Side-chain swaps in a minibinder against an LprI-like protein

The starting design was a 63-residue helical minibinder modelled against the lysozyme inhibitor LprI-like N-terminal domain-containing protein of Aurantimonas sp. 22II-16-19i. All structures and changes in binding were computed predictions, not laboratory measurements.

Target sequence: MRRRPLARLSIMVAIIASGFGLQVTPTLAAEPAASDVAALRTCLEGSDEAACIGTLSDPCQERPDGSTTMGIAACLQEEQEAWDVILNERYKDAMSDARATDERLPEMGIDPDAAETLRAAQRAWIAYRDAECQRLYVANSEGTIRSIVYASCLNEMTARRAIDLRPQEM

Starting binder sequence: QDEYDEESFYEFLQELLIRLQKEGFNPFPNPTLEDAKKFASDPNKAALTRFVRRKFERKYGSQ

In silico complex, binder last:
């Protein structure tokens, strides 16, 4: 079973046709504030990266309407979107490194599949995250808590993947 | 040995469950401390329980 949840963006073709000078913020409600992403990057400079999970959604839940079921889920989704920015940046950097490795491997007599295996791993991870969080949503179908369980699952898994893709010093 | 007061964590979780009950959280019509402990041990709630635990530790762990 292959799923490619690509291109979720509701893109207006007319905007693209206007020559990219009109880069409407692609997701007004979902545009992660630059300050949100910067706050996560700053937290990630510390020694306990896993403690960063929840640091955006916690104060969000203290805002008006942030303490309801819908509000808590929205706060978690907002944090997950900020983690997704970091994840995509790190994945891009990891792919660049993998391609550089693949340029060196043939000289050592090794098959050059670093980029291919990284891409396959990322696609499998996306499919697993989406399926597992959906499973938890269904497993909690008897109450409105299911939305918070789902959003917690997505946020934690996205954050942990972003953390795991951190460049390692050699 | 009292690195985090587990009973205080379950009380914190109980408060969340009580608040969410007003919105139709039905398995616990009047969430008790024991209901919070059962919730926290349910593997289908583990992601949420971990989220709540991180929140608890941030709020109380530096005090």
């Amino acid at each position: 079973m292959r799923r490619r949840p690509l291109a979720r963006l509701s893109i207006m073709v007319a905007i693209i046709a206007s020559g990219f000078g009109l880069q409407v913020t692609p997701t007004l409600a979902a545009e992660p504030a630059a300050s949100d992403v910067a706050a996560l990057r700053t937290c990630l400079e510390g020694s306990d990266e896993a403690a960063c999970i929840g640091t955006l959604s916690d104060p969000c839940q203290e805002r008006p309407d942030g303490s309801t079921t819908m509000g808590i889920a929205a706060c978690l989704q907002e944090e997950q979107e900020a983690w997704d920015v970091i994840l995509n940046e790190r994945y891009k950097d990891a792919m660049s490194d993998a391609r550089a490795t693949d340029e060196r491997l043939p000289e050592m007599g090794i098959d050059p599949d670093a980029a291919e295996t990284l891409r396959a791993a990322q696609r499998a991870w996306i499919a697993y995250r989406d399926a597992e969080c959906q499973r938890l949503y269904v497993a909690n179908s008897e109450g409105t808590i299911r939305s918070i369980v789902y959003a917690s699952c997505l946020n934690e898994m996205t954050a942990r993947r972003a953390i795991d893709l951190r460049p390692q010093e050699m | 040995q009292d690195e985090y007061d587990e009973e205080s964590f379950y009380e914190f979780l109980q408060e969340l469950l009580i608040r969410l009950q007003k919105e139709g959280f039905n398995p616990f019509p009047n969430p008790t401390l024991e209901d919070a402990k059962k919730f926290a041990s349910d593997p289908n709630k583990a992601a949420l329980t971990r989220f709540v635990r991180r929140k608890f530790e941030r709020k109380y762990g530096s005090q």

The binder's third helix supplied most of the interface. Its A47, L48 and F51 lay against a largely nonpolar target surface, while R50, R54, K55 and R58 reached the target's acidic E156 and D58. From the first helix, L20 met target I148 and E23 met target T68 and T69. Each variant was made from the best design so far, termed the baseline, and compared with it.

The first variant, R50H/R54K, replaced two third-helix arginines that formed salt bridges with target E156, with R54 also touching target I53. Predicted binding was reduced, and the binder could not be placed reliably. Histidine is mostly neutral and lysine offers fewer hydrogen bonds than arginine, so the pair may have held E156 less well.

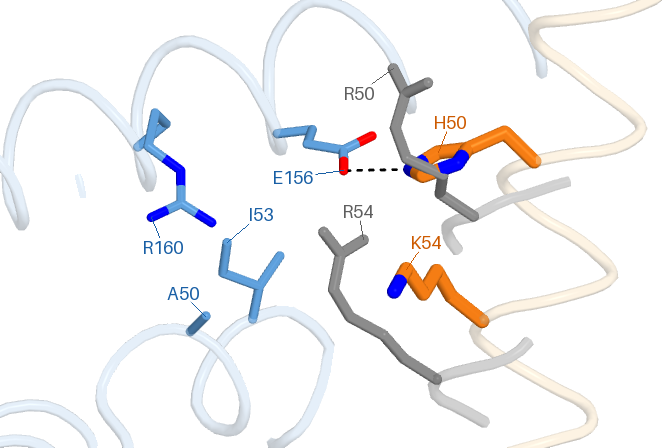
R50H/R54K near target I53, E156 and R160, with old side chains in gray, new ones in orange and target residues in blue. Dashes in these pictures mark polar contacts in a single prediction; only those that persist from model to model count as bonds in the text.

E23R reversed the charge of a first-helix glutamate that hydrogen-bonded to both the backbone and side chain of target T69. The variant ranked worse and had no dependable pose. Arginine's side chain donates hydrogen bonds, and probably could not replace glutamate as an acceptor.

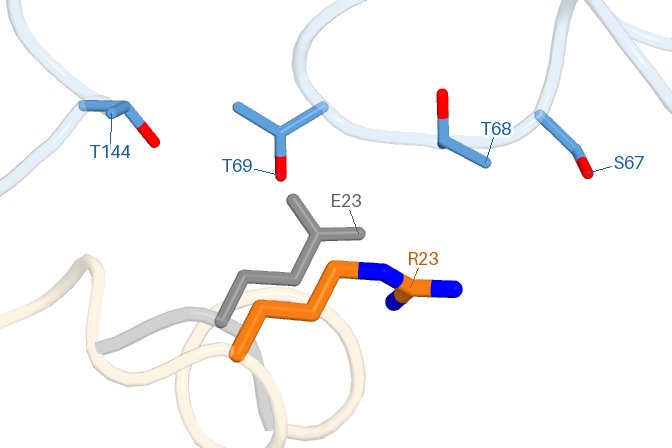
E23R beside target S67, T68, T69 and T144.

In the third helix, K45E/A47S changed a lysine hydrogen-bonded to target N140 and an alanine resting on target S152 and C153. Computed binding went down, leaving the binder's position uncertain. Either the reversed charge or a hydroxyl at a close packing site could have been responsible.

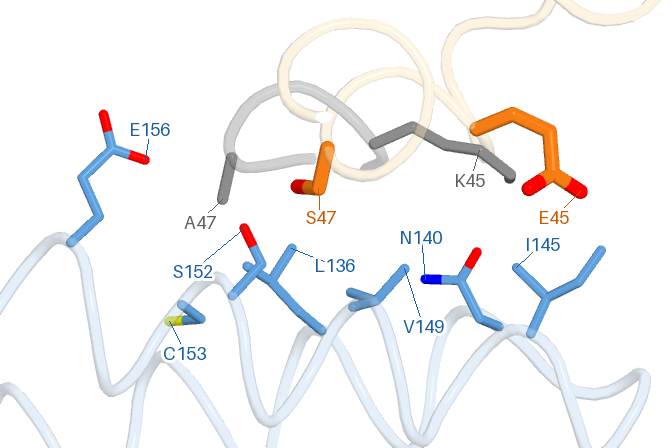
K45E/A47S with target N140, S152 and C153.

R58N shortened a third-helix arginine that paired with target D58 and hydrogen-bonded to the target backbone at A51, I53 and G54. This design was predicted to bind worse, and no clear pose emerged. Asparagine presumably lacked the reach and charge to engage both the acid and the backbone.

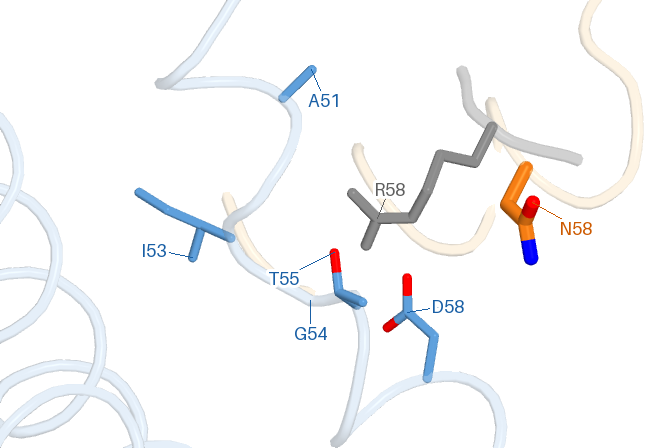
R58N with target A51, I53, G54, T55 and D58.

F51M exchanged the aromatic ring in the middle of the third helix, which lay against target Q61 and L76, for a flexible chain. Predicted binding improved greatly, and the variant became the baseline. M51 kept only the L76 contact, while binder R54 was no longer near the like-charged target R160 and binder R58 lost its hydrogen bond to target G54. Methionine may have let the helix settle more comfortably, although the contacts alone do not explain so large a gain.

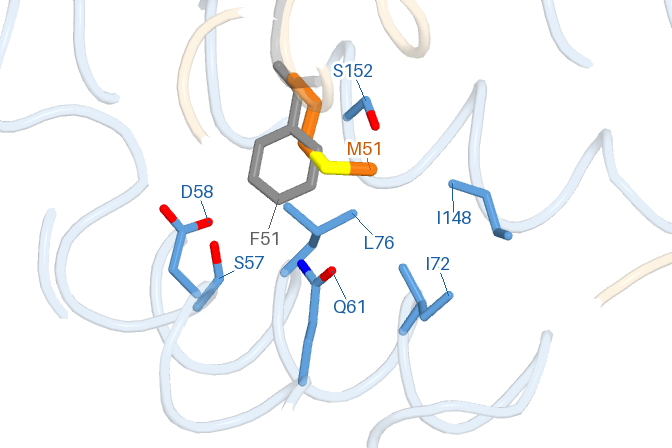
F51M among target Q61, I72, L76 and I148.

L20D/R54E introduced two acids, replacing a first-helix leucine that now touched target T69, I145 and I148, and an arginine paired with target E156. The variant ranked far worse, with no trustworthy placement. A carboxylate against nonpolar side chains and another facing E156 were both plausible causes.

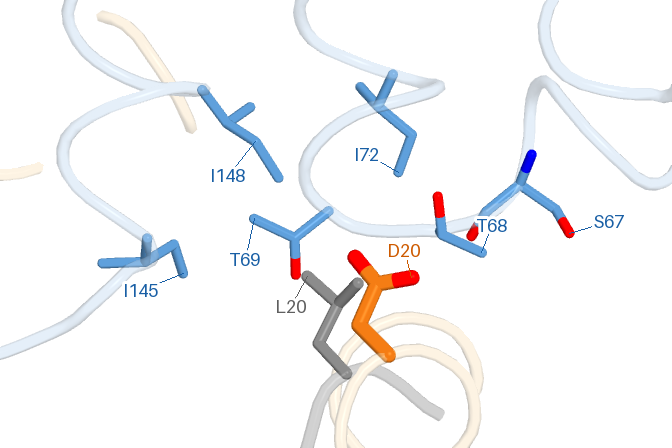
L20D laid onto the earlier pose, near target T69, I145 and I148.

R54L, made alone, put a hydrophobic residue in place of the arginine that contacted target I53 and E156. Computed binding went down. L54 still touched I53 but lost the salt bridge; binder M51 shifted from target L76 to I53 and S152, and binder K55 paired with target E62. Nonpolar contact at position 54 apparently could not compensate for the missing charge pair.

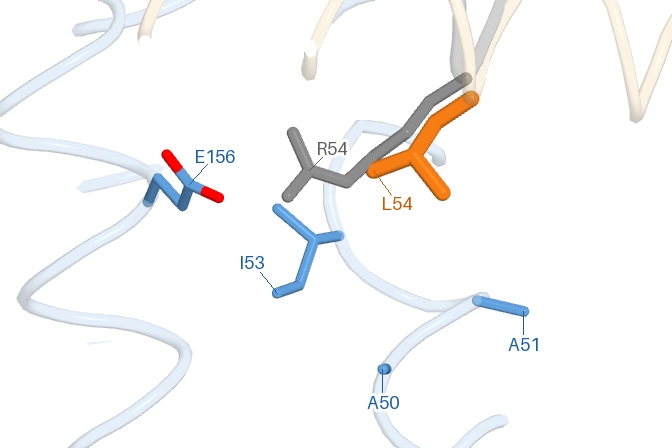
R54L beside target I53 and E156.

R19N/R50N removed a first-helix arginine bonded to the backbone of target S67 and a third-helix arginine paired with target E156. The swaps were predicted to destabilize the complex. N19 made no consistent contact and N50 only grazed E156, although binder K45 gained a contact with target I145. The shorter, neutral side chains probably fell short of their partners, but their effects could not be separated.

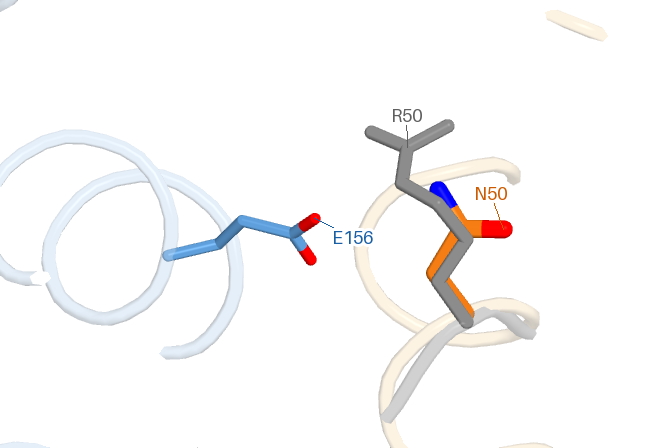
The R50N swap and target E156.

L48A/K55E altered two third-helix residues, a leucine nestled against target I145, I148 and V149 and a lysine that lay on target D58 and bonded to Q61. Predicted binding was greatly reduced, and the pose became unreliable. Alanine likely left a gap at the hydrophobic patch, and glutamate may have been repelled by D58.

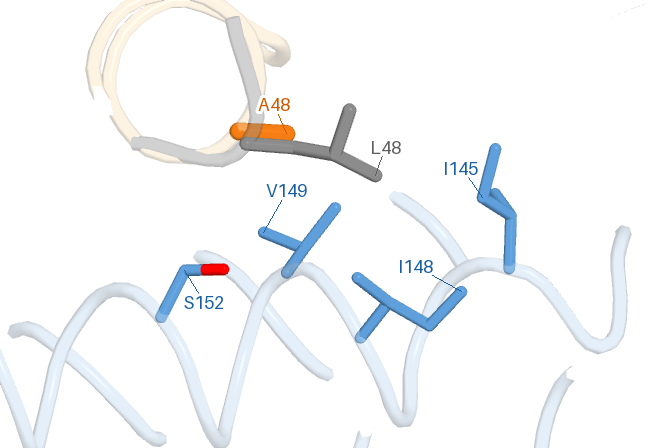
L48A superimposed on the earlier pose, with target I145, I148, V149 and S152.

R54V/R58Y replaced the arginines that paired with target E156 and D58, respectively. Computed binding fell sharply, and no settled arrangement was found. Neither new side chain can form a salt bridge, which suggests that the helix had lost two electrostatic anchors together.

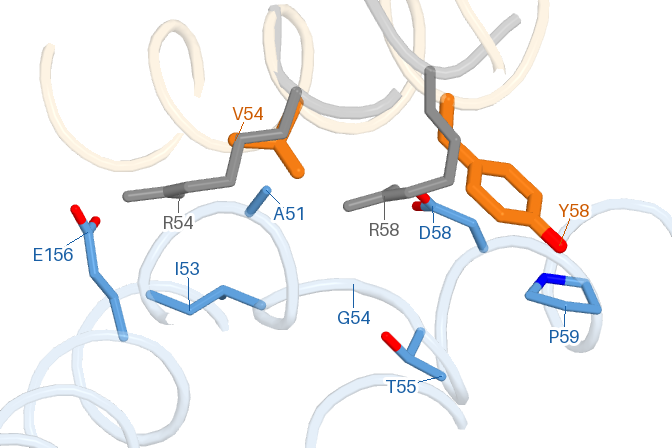
R54V/R58Y with target I53, D58 and E156.

F25N/N44L changed a loop phenylalanine that only brushed target T144 and I145, and a third-helix asparagine that rested on target A139 and bonded through its backbone to N140. The variant ranked better, and both swaps were carried forward. N25 lay against T144, while L44 kept the contacts of its predecessor. A smaller loop residue may have fitted better, or leucine may have suited the nonpolar A139; neither swap was tested alone.

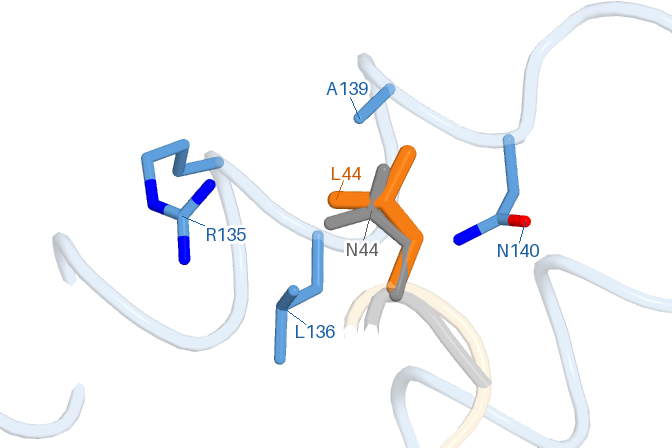
N44L beside target R135, L136, A139 and N140.

In the same loop, N25A/N26T replaced the asparagine touching target T144 and a neighbor with no regular target contact. Predicted binding improved, making this the new baseline. A25 touched target T69 and formed backbone-to-backbone hydrogen bonds with T144 and I145. Binder T26 lightly contacted target E142 and I145, and binder P27 came to rest on E142. Together, the swaps seem to have let the loop's main chain approach the target.

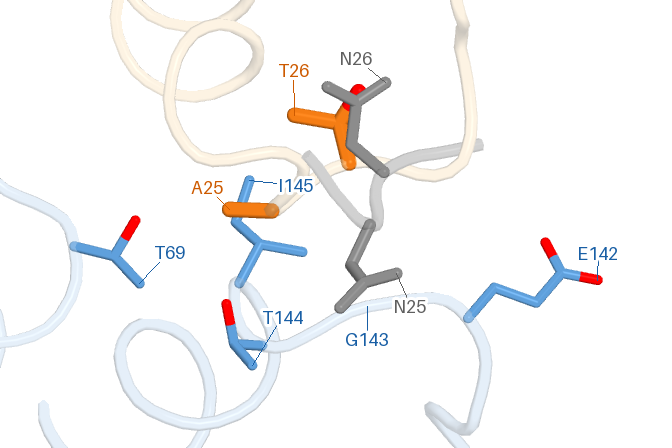
N25A/N26T with target T69 and E142 through I145.

E23Y/R54E changed the glutamate hydrogen-bonded to target T69 and the arginine paired with target E156. This design was predicted to bind far worse and could not be positioned with confidence. Tyrosine probably could not reproduce the carboxylate's bonds, while E54 would again have faced a like charge.

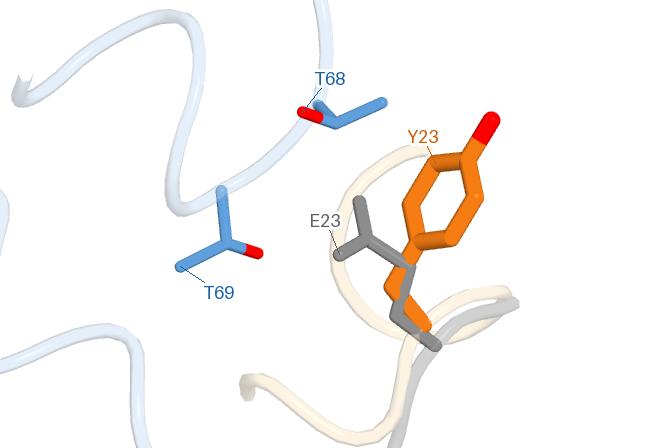
E23Y laid onto the earlier pose, next to target T68 and T69.

F39L reduced the size of a second-helix residue that leaned on target I145. Predicted binding was essentially unchanged, and the baseline kept F39. L39 made only marginal contact with I145, suggesting that the ring's fuller contact contributed little.

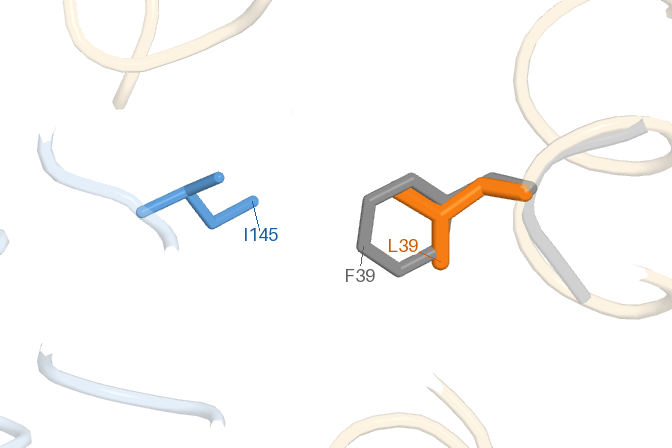
F39L and target I145.

K55Y put an aromatic ring in place of the lysine that contacted target D58 and hydrogen-bonded to Q61. Computed binding dropped steeply, with no reliable pose. Because the swap was made alone, it marked position 55 as sensitive, probably because a flexible, positive side chain suits this polar, acidic surface better than a bulky neutral one.

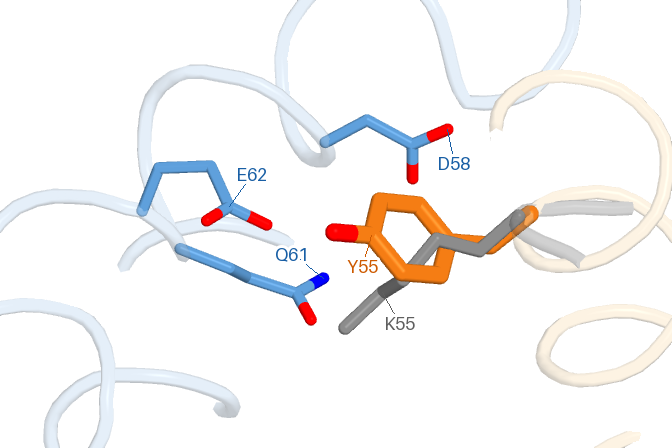
K55Y superimposed on the earlier pose, with target D58, Q61 and E62.

K55N/R58F replaced both basic residues that met target D58. The variant ranked far worse. N55 hydrogen-bonded to D58 instead of target Q61, and F58 lay against target D58, P59 and E62 without the arginine's salt bridge or bonds to the backbone. Elsewhere, binder A25 gained packing with target I145 and binder R54 lost packing with target E156. The new neutral contacts appeared to be poor substitutes for the charged ones.

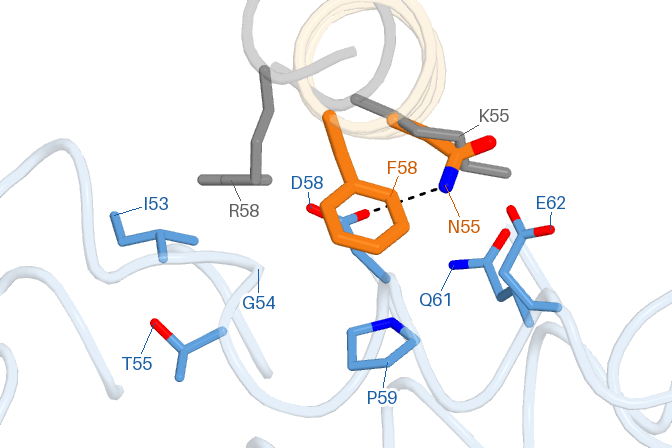
K55N/R58F among target D58, P59, Q61 and E62.

L17R/L44T changed a first-helix leucine at the fringe of target I145 and the third-helix leucine on target A139. The pair was predicted to destabilize the complex severely, and the binding geometry was unresolved. Arginine may have disturbed the binder's own packing or the nearby hydrophobic patch, and the beta-branched threonine may have weakened the helix.

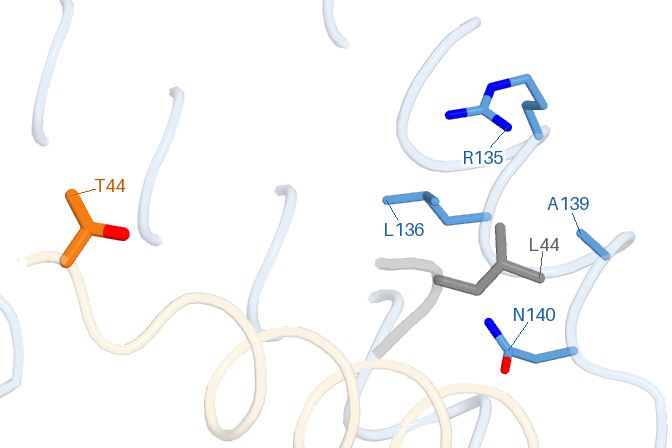
L44T laid onto the earlier pose, near target L136, A139 and N140.

A25K lengthened the loop alanine that touched target T69 and bonded to the backbone of T144 and I145. Predicted binding was reduced. K25 had no stable target contact, and packing was lost between binder L20, P27 and K45 and target I145, E142 and N140, respectively, although K45 now touched I145. The long, charged side chain probably did not fit where the loop had approached so closely.

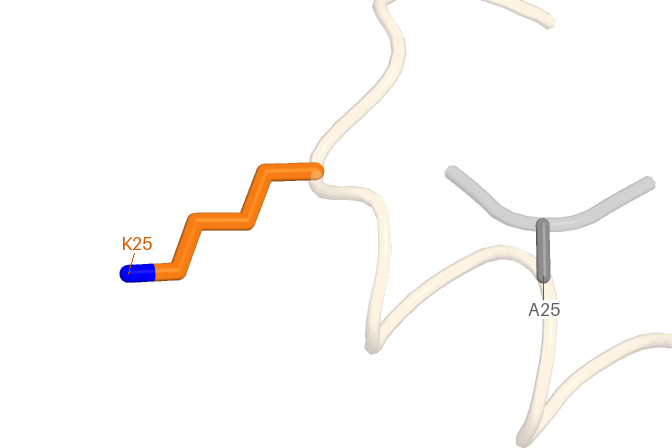
A25K, with the previous binder laid onto the new pose.

The best design overall was F25A/N26T/N44L/F51M, which ranked far better than the start and had a confidently predicted interface.

Final binder sequence: QDEYDEESFYEFLQELLIRLQKEGATPFPNPTLEDAKKFASDPLKAALTRMVRRKFERKYGSQ

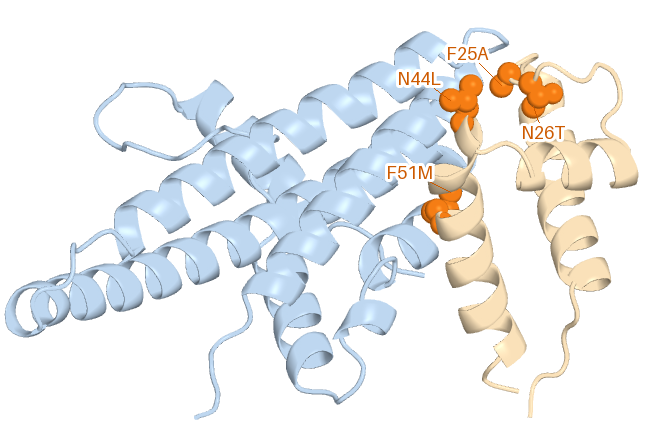
The whole final complex, with the target in pale blue, the binder in pale orange and the side chains of F25A/N26T/N44L/F51M as orange spheres.

For this target, the predictions favor a helix with a nonpolar center flanked by long basic side chains. At the center, binder A47 sits on target S152 and C153, L48 on target I145, I148 and V149, and M51 on target L76, where methionine is much preferred to phenylalanine. Binder R50 and R54 pair with target E156, while binder K55 and R58 meet target D58 and its neighbors. Single swaps support the importance of R54, K55 and R58, and of the hydrogen-bond acceptor E23 facing target T69. The evidence for binder L20, L44, K45, A47, L48 and R50 rests on contacts and combined swaps.

The predictions also favor a small residue at binder position 25, alongside T26, with the loop backbone bonding to target T144 and I145, whereas position 39 tolerates either phenylalanine or leucine. They argue against neutralizing or reversing the basic residues near target D58 and E156, adding charge or leaving gaps at the hydrophobic patch, giving up the carboxylate at position 23, and crowding the loop with a long side chain.